User: The target is the archaeal H/ACA RNA-protein complex protein Gar1.
Target sequence: MKIGKIISCPGNEIVASLRLSEKSLDIKTAKKLYGKPVFKNSKSRSAIGKISNVIGRVDEPYLVITQPKGKKISLQYKNELINKSIYVKWSEK
Starting antibody Fv, with heavy (HC) and light (LC) chains each numbered sequentially: VH: QVQLQQSGAEVKKPGSSVKVSCKASGGTFRDLVISWVRQAPGQGLEWMGGILPFNGATNYAQKFQGRVTITADESTSTAYMELSSLRSEDTAVYYCAQLDVYPFNLQYWGKGTLVTVSS VL: SYVLTQPPSASGTPGQRVAISCSGSNSNLEYTAVHWYQQLPGAAPKLLIYSNDERASGVPDRFSGSNSGTSASLAISRLQSEDEADYYCAAEDRKTEAVVFGGGTKVTVL

Backbone model:
Amino acid sequence: MKIGKIISCPGNEIVASLRLSEKSLDIKTAKKLYGKPVFKNSKSRSAIGKISNVIGRVDEPYLVITQPKGKKISLQYKNELINKSIYVKWSEK
Amino acid sequence: QVQLQQSGAEVKKPGSSVKVSCKASGGTFRDLVISWVRQAPGQGLEWMGGILPFNGATNYAQKFQGRVTITADESTSTAYMELSSLRSEDTAVYYCAQLDVYPFNLQYWGKGTLVTVSS
Amino acid sequence: SYVLTQPPSASGTPGQRVAISCSGSNSNLEYTAVHWYQQLPGAAPKLLIYSNDERASGVPDRFSGSNSGTSASLAISRLQSEDEADYYCAAEDRKTEAVVFGGGTKVTVL
């Protein structure tokens, strides 16, 4: 499921806009996002990070995405990530 | 937590195919990325490929591209690896392992399936 | 293609420290999470160390890992007879999303 777009990569974090279909983000949905792996496309099996926080207003939310311990983001990779769409594997169960 | 149960040993002739199964329990199967790793006698570990059952997305090591097919059946929580055009050098133990997509390690392993290819 | 290189063997006596190196193609492990697997004789591999220095559940603290950026290392302090096994480093090839294993190191306890 496509959920947003990367807007910046401050430090060793990835910040993305969160786009849910026309609805404001509620607390129950936000809690389900915490800890989910994030991917650069729907077929990828390698996460670019995990959601560590959901921030901003409920009508303009953002995701904070963190790296595994010991894995950093190079400047070149940050440039490749900016403006890319992001995906989660959404399990309803 | 996740447990992987593999099918039993097989003896195959050169030129045939083998299909090894890997039944998963202890997790939500469609979210489990399953990888296949083989080990020839006295040799190291060799990654063959993997599958995400959620959408059936696969990735294969270049060495096996064209000979390996990895599939998943959500109704039985089982992944399969099929290797075709078998040769004697394909004699190995074949492992399934669950890939943790973050940080990209193989955290749970099956016990392995010995496949012997002999004329 | 991406390659991880390990020494083929290492040895020590009980109580000693043994270290195993792992280097990447072009000696570049900067920005890489390196994992280590232990394979006891006749057994499946098991995850030992992940993300360079994190111990998997149940792994004794005499196992430790590091990554300097040019090479990774697994260290076994207070070597014991049950540590006799094969040890593999591993990492992602990010371009292909492949798992890459080192060639393995056989540790012998003398």

Model: Every structure and binding change here is a computed prediction, not a measurement.

User: What happens with HC Y102R and LC R94Y?

Model: This candidate ranks far worse than the starting design, which remains the template. In CDR-H3, Y102 lies against the target's A47, G49, K50, Q67 and P68 and hydrogen-bonds to the backbone of T66 and Q67, while LC R94 touches target Y77. The variant has no reliable predicted pose, but arginine may be a poor substitute for that well-surrounded ring.

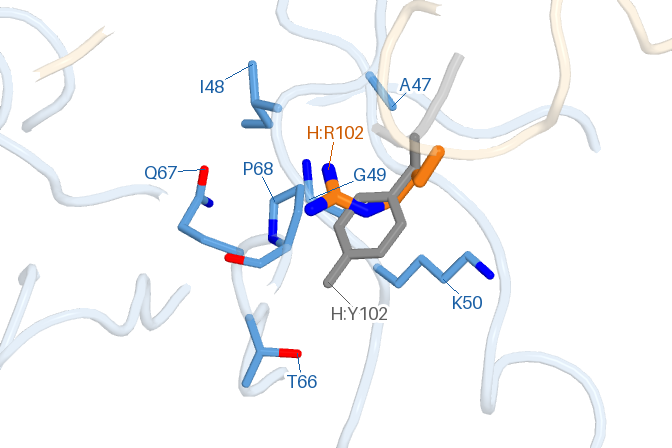
HC Y102R near target K50, T66, Q67 and P68, with the old side chain gray, the new one orange and target residues blue. Each close-up shows one of several predicted models, with close polar atoms joined by dashes; the text goes by what most predictions agree on, which may be fewer bonds.

User: How about HC A57S with HC T58A, in CDR-H2?

Model: Computed binding rises sharply, and this becomes the template. A57 simply rested against target K43; serine keeps that contact and adds hydrogen bonds to K43's backbone and to R45. Position 58 only grazes R45 either way. HC N59 also gains a hydrogen bond to R45, and LC Y31 one to K72's backbone, while LC N52 loses its bond to G70. Which mutation drives the gain is unresolved.

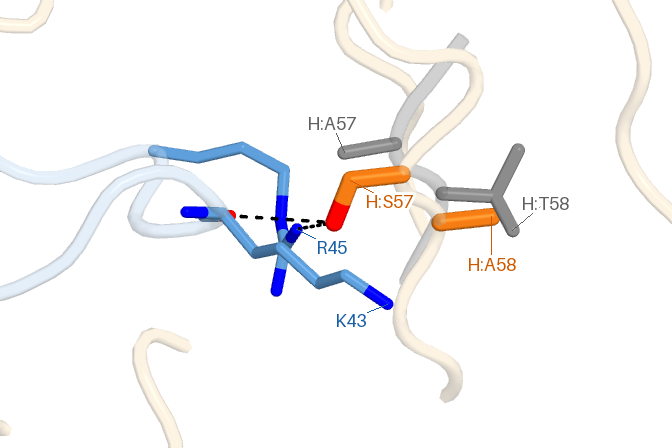
HC A57S and T58A beside target K43 and R45.

User: And HC F54G plus HC S57A?

Model: The pair ranks far below the template. F54 only brushes target W90, and alanine lacks the hydroxyl S57 offers to K43 and R45. Glycine might loosen CDR-H2, but the complex is too uncertain to say.

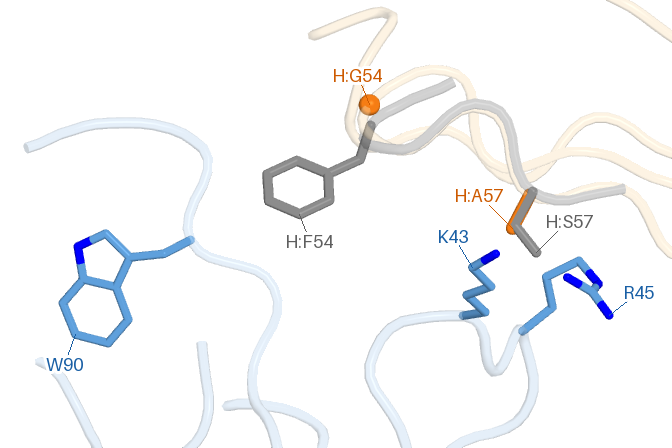
HC S57A and F54G laid onto the template's pose, near target K43, R45 and W90.

User: What if HC F54G comes with LC N52D?

Model: It underperforms heavily in silico, with no dependable pose. LC N52, in CDR-L2, has only a marginal contact with target G70, so neither residue's contacts explain the drop. Suspicion falls on the shared F54G, though it is never tested alone.

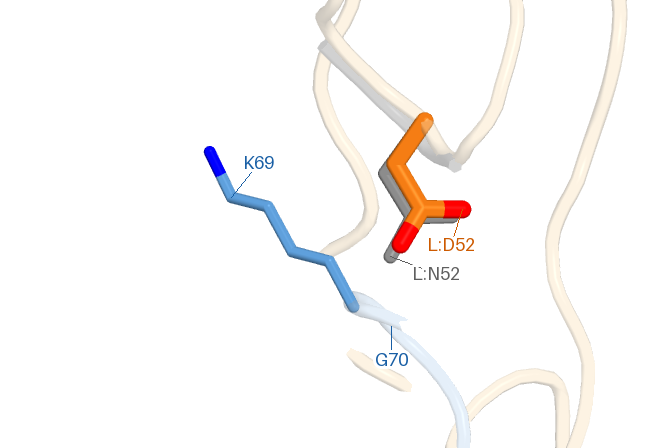
LC N52D overlaid on the template's pose, by target K69 and G70.

User: What do LC Y31L and LC E97N do?

Model: Computed binding falls steeply. In CDR-L1, Y31 covers target K72, I73 and S74. In CDR-L3, E97 touches S46, hydrogen-bonds to S44 and R45's backbone, and forms a salt bridge with R45. The new arrangement is uncertain, but losing either the broad ring or the negative charge could be costly.

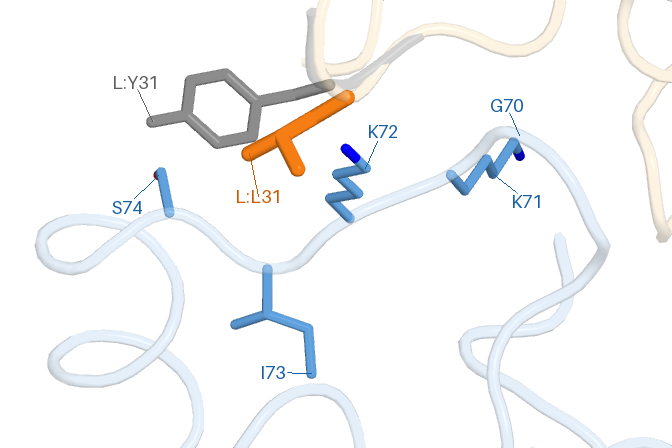
LC Y31L placed on the template's pose, against target K72, I73 and S74.

User: How does HC S57E with LC E92W fare?

Model: It ranks far worse, and no trustworthy pose emerges. Glutamate could complement target K43 and R45, but may be too long for the place S57 occupies. Tryptophan, meanwhile, cannot reproduce the salt bridge to K71 made by E92, a CDR-L3 residue that also hydrogen-bonds to S46.

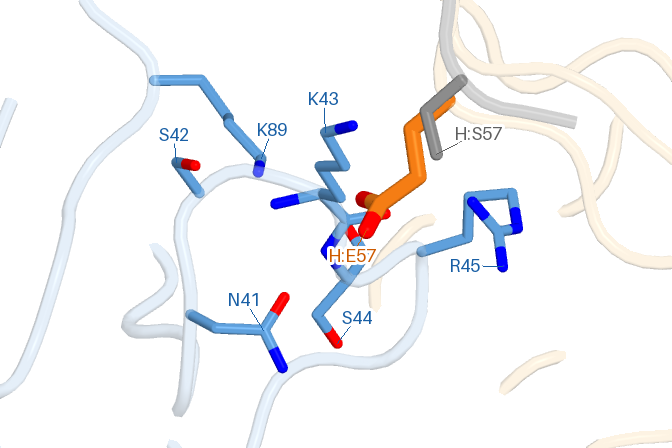
HC S57E superimposed on the template's pose, near target K43, S44 and R45.

User: What about HC V33A and HC Y102L?

Model: This candidate underperforms the template in silico. Shortening V33 in CDR-H1 removes its contact with target R45. Leucine at 102 still meets A47, G49, K50 and P68, but loses the hydrogen bonds to T66 and Q67. That suggests a hydrophobic side chain does only part of tyrosine's job, though V33A may share the blame.

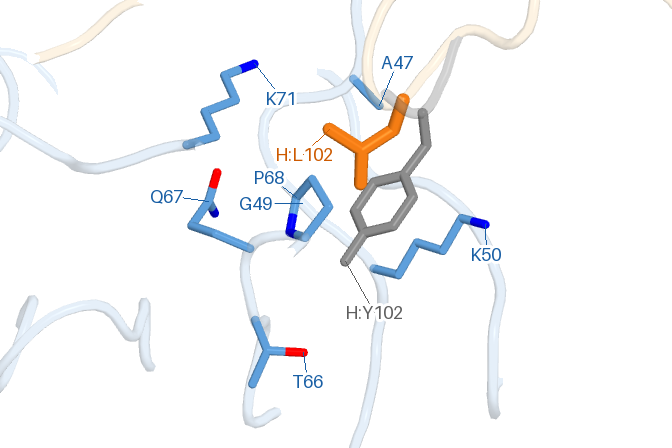
HC Y102L among target A47, K50, T66, Q67 and P68.

User: And LC A33V together with LC E92K?

Model: Computed binding drops a long way, leaving the pose unresolved. A33, in CDR-L1, sits against target G70 and K71, where valine may crowd the loop. Lysine at 92 reverses the charge that paired with K71, plausibly turning attraction into repulsion.

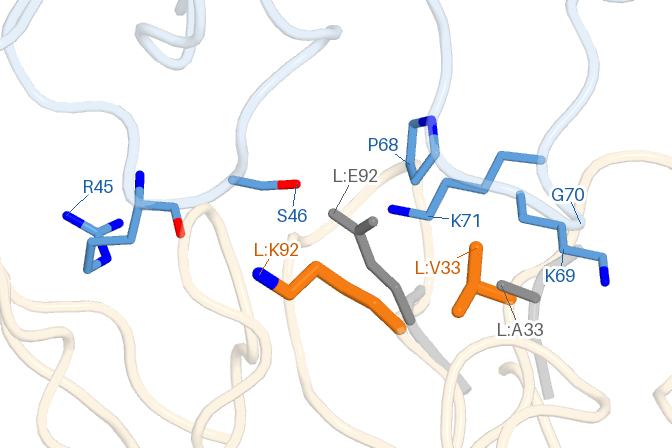
LC A33V and E92K laid onto the template's pose, near target S46, G70 and K71.

User: What comes of LC D53K and LC R94N?

Model: They rank far worse. D53, in CDR-L2, forms a salt bridge with target K69, whereas lysine finds no stable partner. N94 gives up arginine's contact with Y77 and only skims K40. LC S51 also loses its hydrogen bond to K69's backbone, so the light chain's hold on this basic loop appears to slacken.

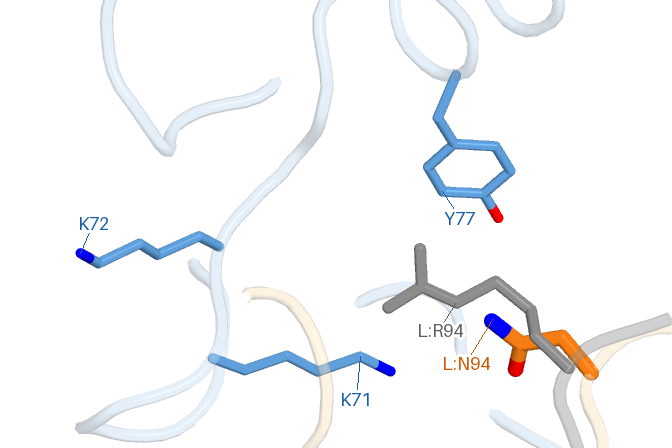
LC R94N with target K71, K72 and Y77.

User: How do HC F54V and HC Y102Q compare?

Model: The candidate underperforms badly in silico. Position 54 trades a faint contact with target W90 for a faint one with K89. Q102 retains only A47 and P68, without the backbone hydrogen bonds. Glutamine can donate such bonds, so tyrosine's reach and flat shape may matter as much as its polarity.

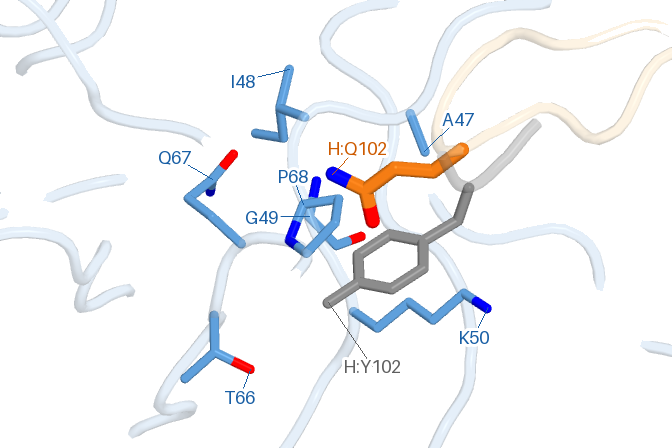
HC Y102Q near target A47, T66, Q67 and P68.

User: What about HC F54H with HC V101F?

Model: Computed binding goes down. H54 makes no lasting target contact. In CDR-H3, V101 nestles against target P37, F39, R45 and A47. Phenylalanine keeps F39, R45 and the backbone hydrogen bond to A47, but reaches K89 and leaves P37. The patch may suit a compact side chain, although F54H confounds the comparison.

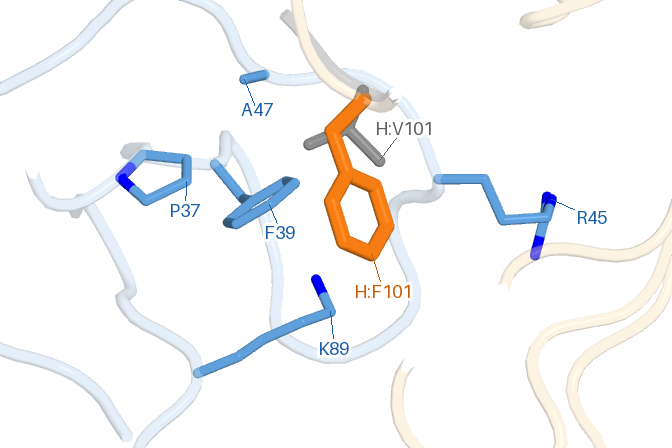
HC V101F among target P37, F39, R45, A47 and K89.

User: And HC Y102R paired with LC E97Q?

Model: This ranks far beneath the template, without a credible pose. Arginine again replaces the ring beside target K50 and P68. Glutamine preserves E97's size but not the charge that pairs with R45. Either loss could be responsible.

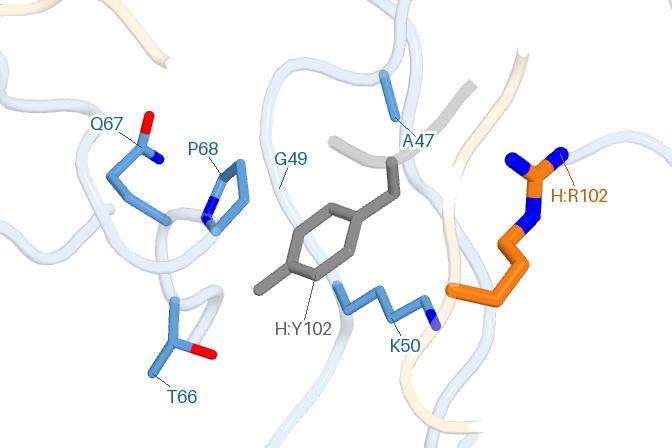
HC Y102R overlaid on the template's pose, near target K50, Q67 and P68.

User: What happens with HC F104D and LC E30D?

Model: Computed binding declines sharply. F104, in CDR-H3, rests on target S46, while aspartate instead forms a salt bridge with K71. However, HC V101 loses F39 and R45, and HC N59 loses its hydrogen bond to R45. LC position 30 stays at the fringe of G70 and K72. The new charge pair apparently fails to repay the disturbed packing.

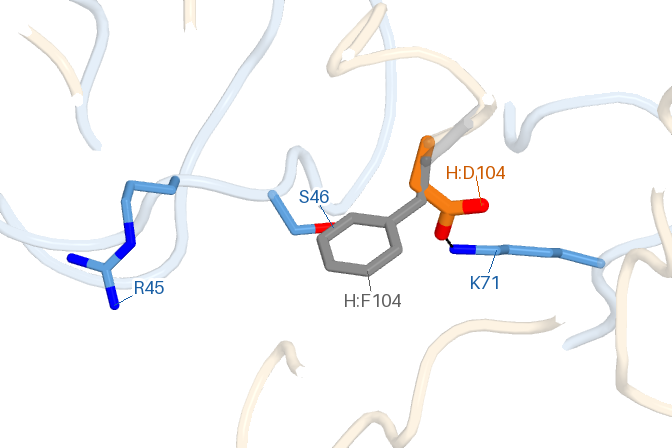
HC F104D near target R45, S46 and K71.

User: How about LC E92N plus LC E97Y?

Model: In silico, it underperforms by a wide margin. These mutations remove the CDR-L3 charges that pair with target K71 and R45. Both replacements can still hydrogen-bond, which hints that charge matters here, but there is no reliable pose to confirm it.

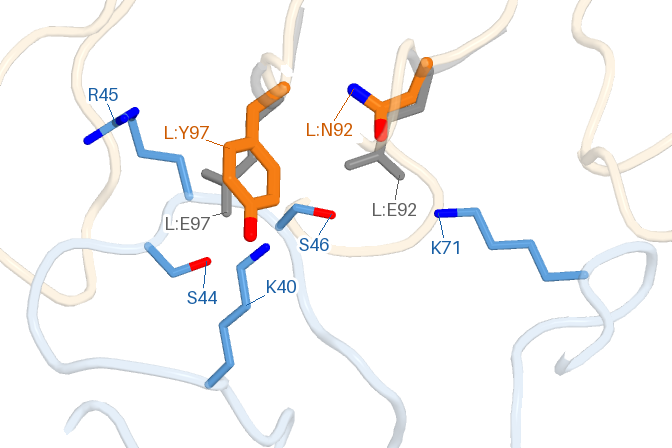
LC E97Y and E92N placed on the template's pose, near target S44, R45, S46 and K71.

User: What do HC P53A and HC P103R do?

Model: They rank far better and are carried into the template. Position 53, in CDR-H2, has no consistent target contact before or after. In CDR-H3, P103 touched target P68, whereas arginine sits near K50, a like charge, so direct contacts do not explain the gain. Removing prolines may let the loops resettle: HC L52 gains K43 and R45, and HC S57 trades its bond to K43 for another to R45, while HC V33 loses R45 and HC Y102 loses A47.

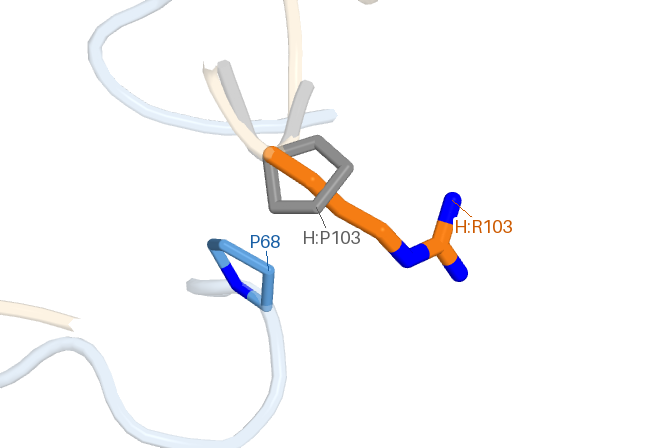
HC P103R beside target P68.

User: And HC V101D with HC F104W?

Model: Computed binding falls far below the new template's. D101 keeps F39 and the backbone bond to A47 on the target and gains a salt bridge with K89, but loses P37 and R45. W104 touches R45 and S46, as phenylalanine did, while HC L52 loses K43 and R45. A charge probably suits the partly hydrophobic patch at 101 poorly, though tryptophan's bulk may contribute.

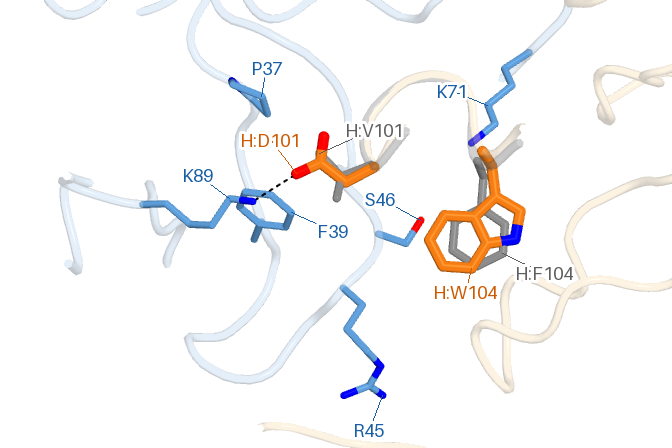
HC V101D and F104W near target P37, F39, R45, S46 and K89.

User: What about HC S57A and LC A33G?

Model: The candidate ranks about level, so the template stays. A57 still touches target K43 but loses the hydrogen bonds to R45, and G33 retains only a trace of the G70 contact. Elsewhere, LC E30 gains a salt bridge with K72 and HC R103 reaches P68. Serine's bonds therefore seem dispensable here, or are offset by these shifts.

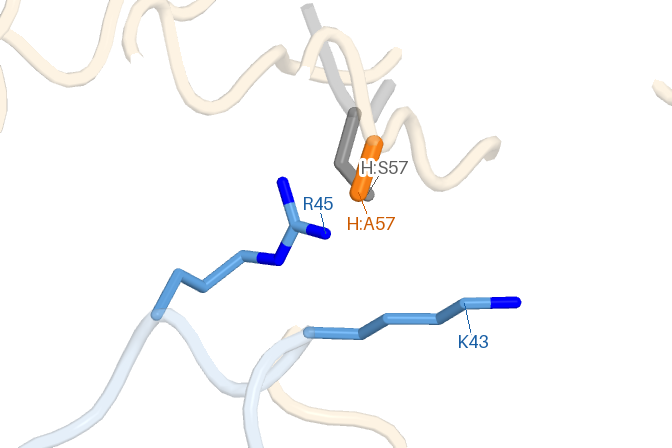
HC S57A beside target K43 and R45.

User: Which design is best overall, and what does this target want?

Model: The best carries HC P53A, A57S, T58A and P103R, and ranks far better than the start in silico.
Final sequence: VH: QVQLQQSGAEVKKPGSSVKVSCKASGGTFRDLVISWVRQAPGQGLEWMGGILAFNGSANYAQKFQGRVTITADESTSTAYMELSSLRSEDTAVYYCAQLDVYRFNLQYWGKGTLVTVSS VL: SYVLTQPPSASGTPGQRVAISCSGSNSNLEYTAVHWYQQLPGAAPKLLIYSNDERASGVPDRFSGSNSGTSASLAISRLQSEDEADYYCAAEDRKTEAVVFGGGTKVTVL

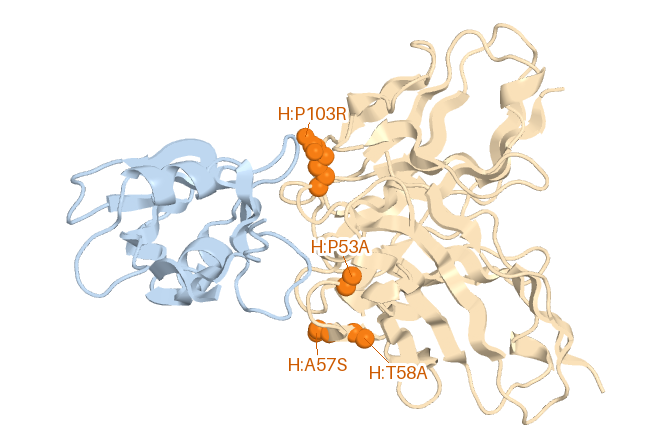
The whole final complex, with the target pale blue, the binder pale orange and side chains that differ from the start as orange spheres.

The predictions favor hydrophobic and aromatic packing in CDR-H3: a compact V101 against target P37, F39 and R45, Y102 reaching the backbone of T66 and Q67, and F104 over R45 and S46. They also favor light-chain acids facing the target's basic loops, with D53 and E54 at K69, E92 at K71 and E97 by K40 and R45, alongside LC Y31 across K72 to S74. Small residues suit HC 57 and LC 33, the ring at HC 54 appears worth keeping, and the best design drops the prolines at HC 53 and 103.

Since every mutation comes paired, these individual preferences are inferences. The predictions argue against replacing HC Y102, neutralizing or reversing the acids at LC 53, 92 and 97, or trading the packing of HC 101 and 104 for a new salt bridge.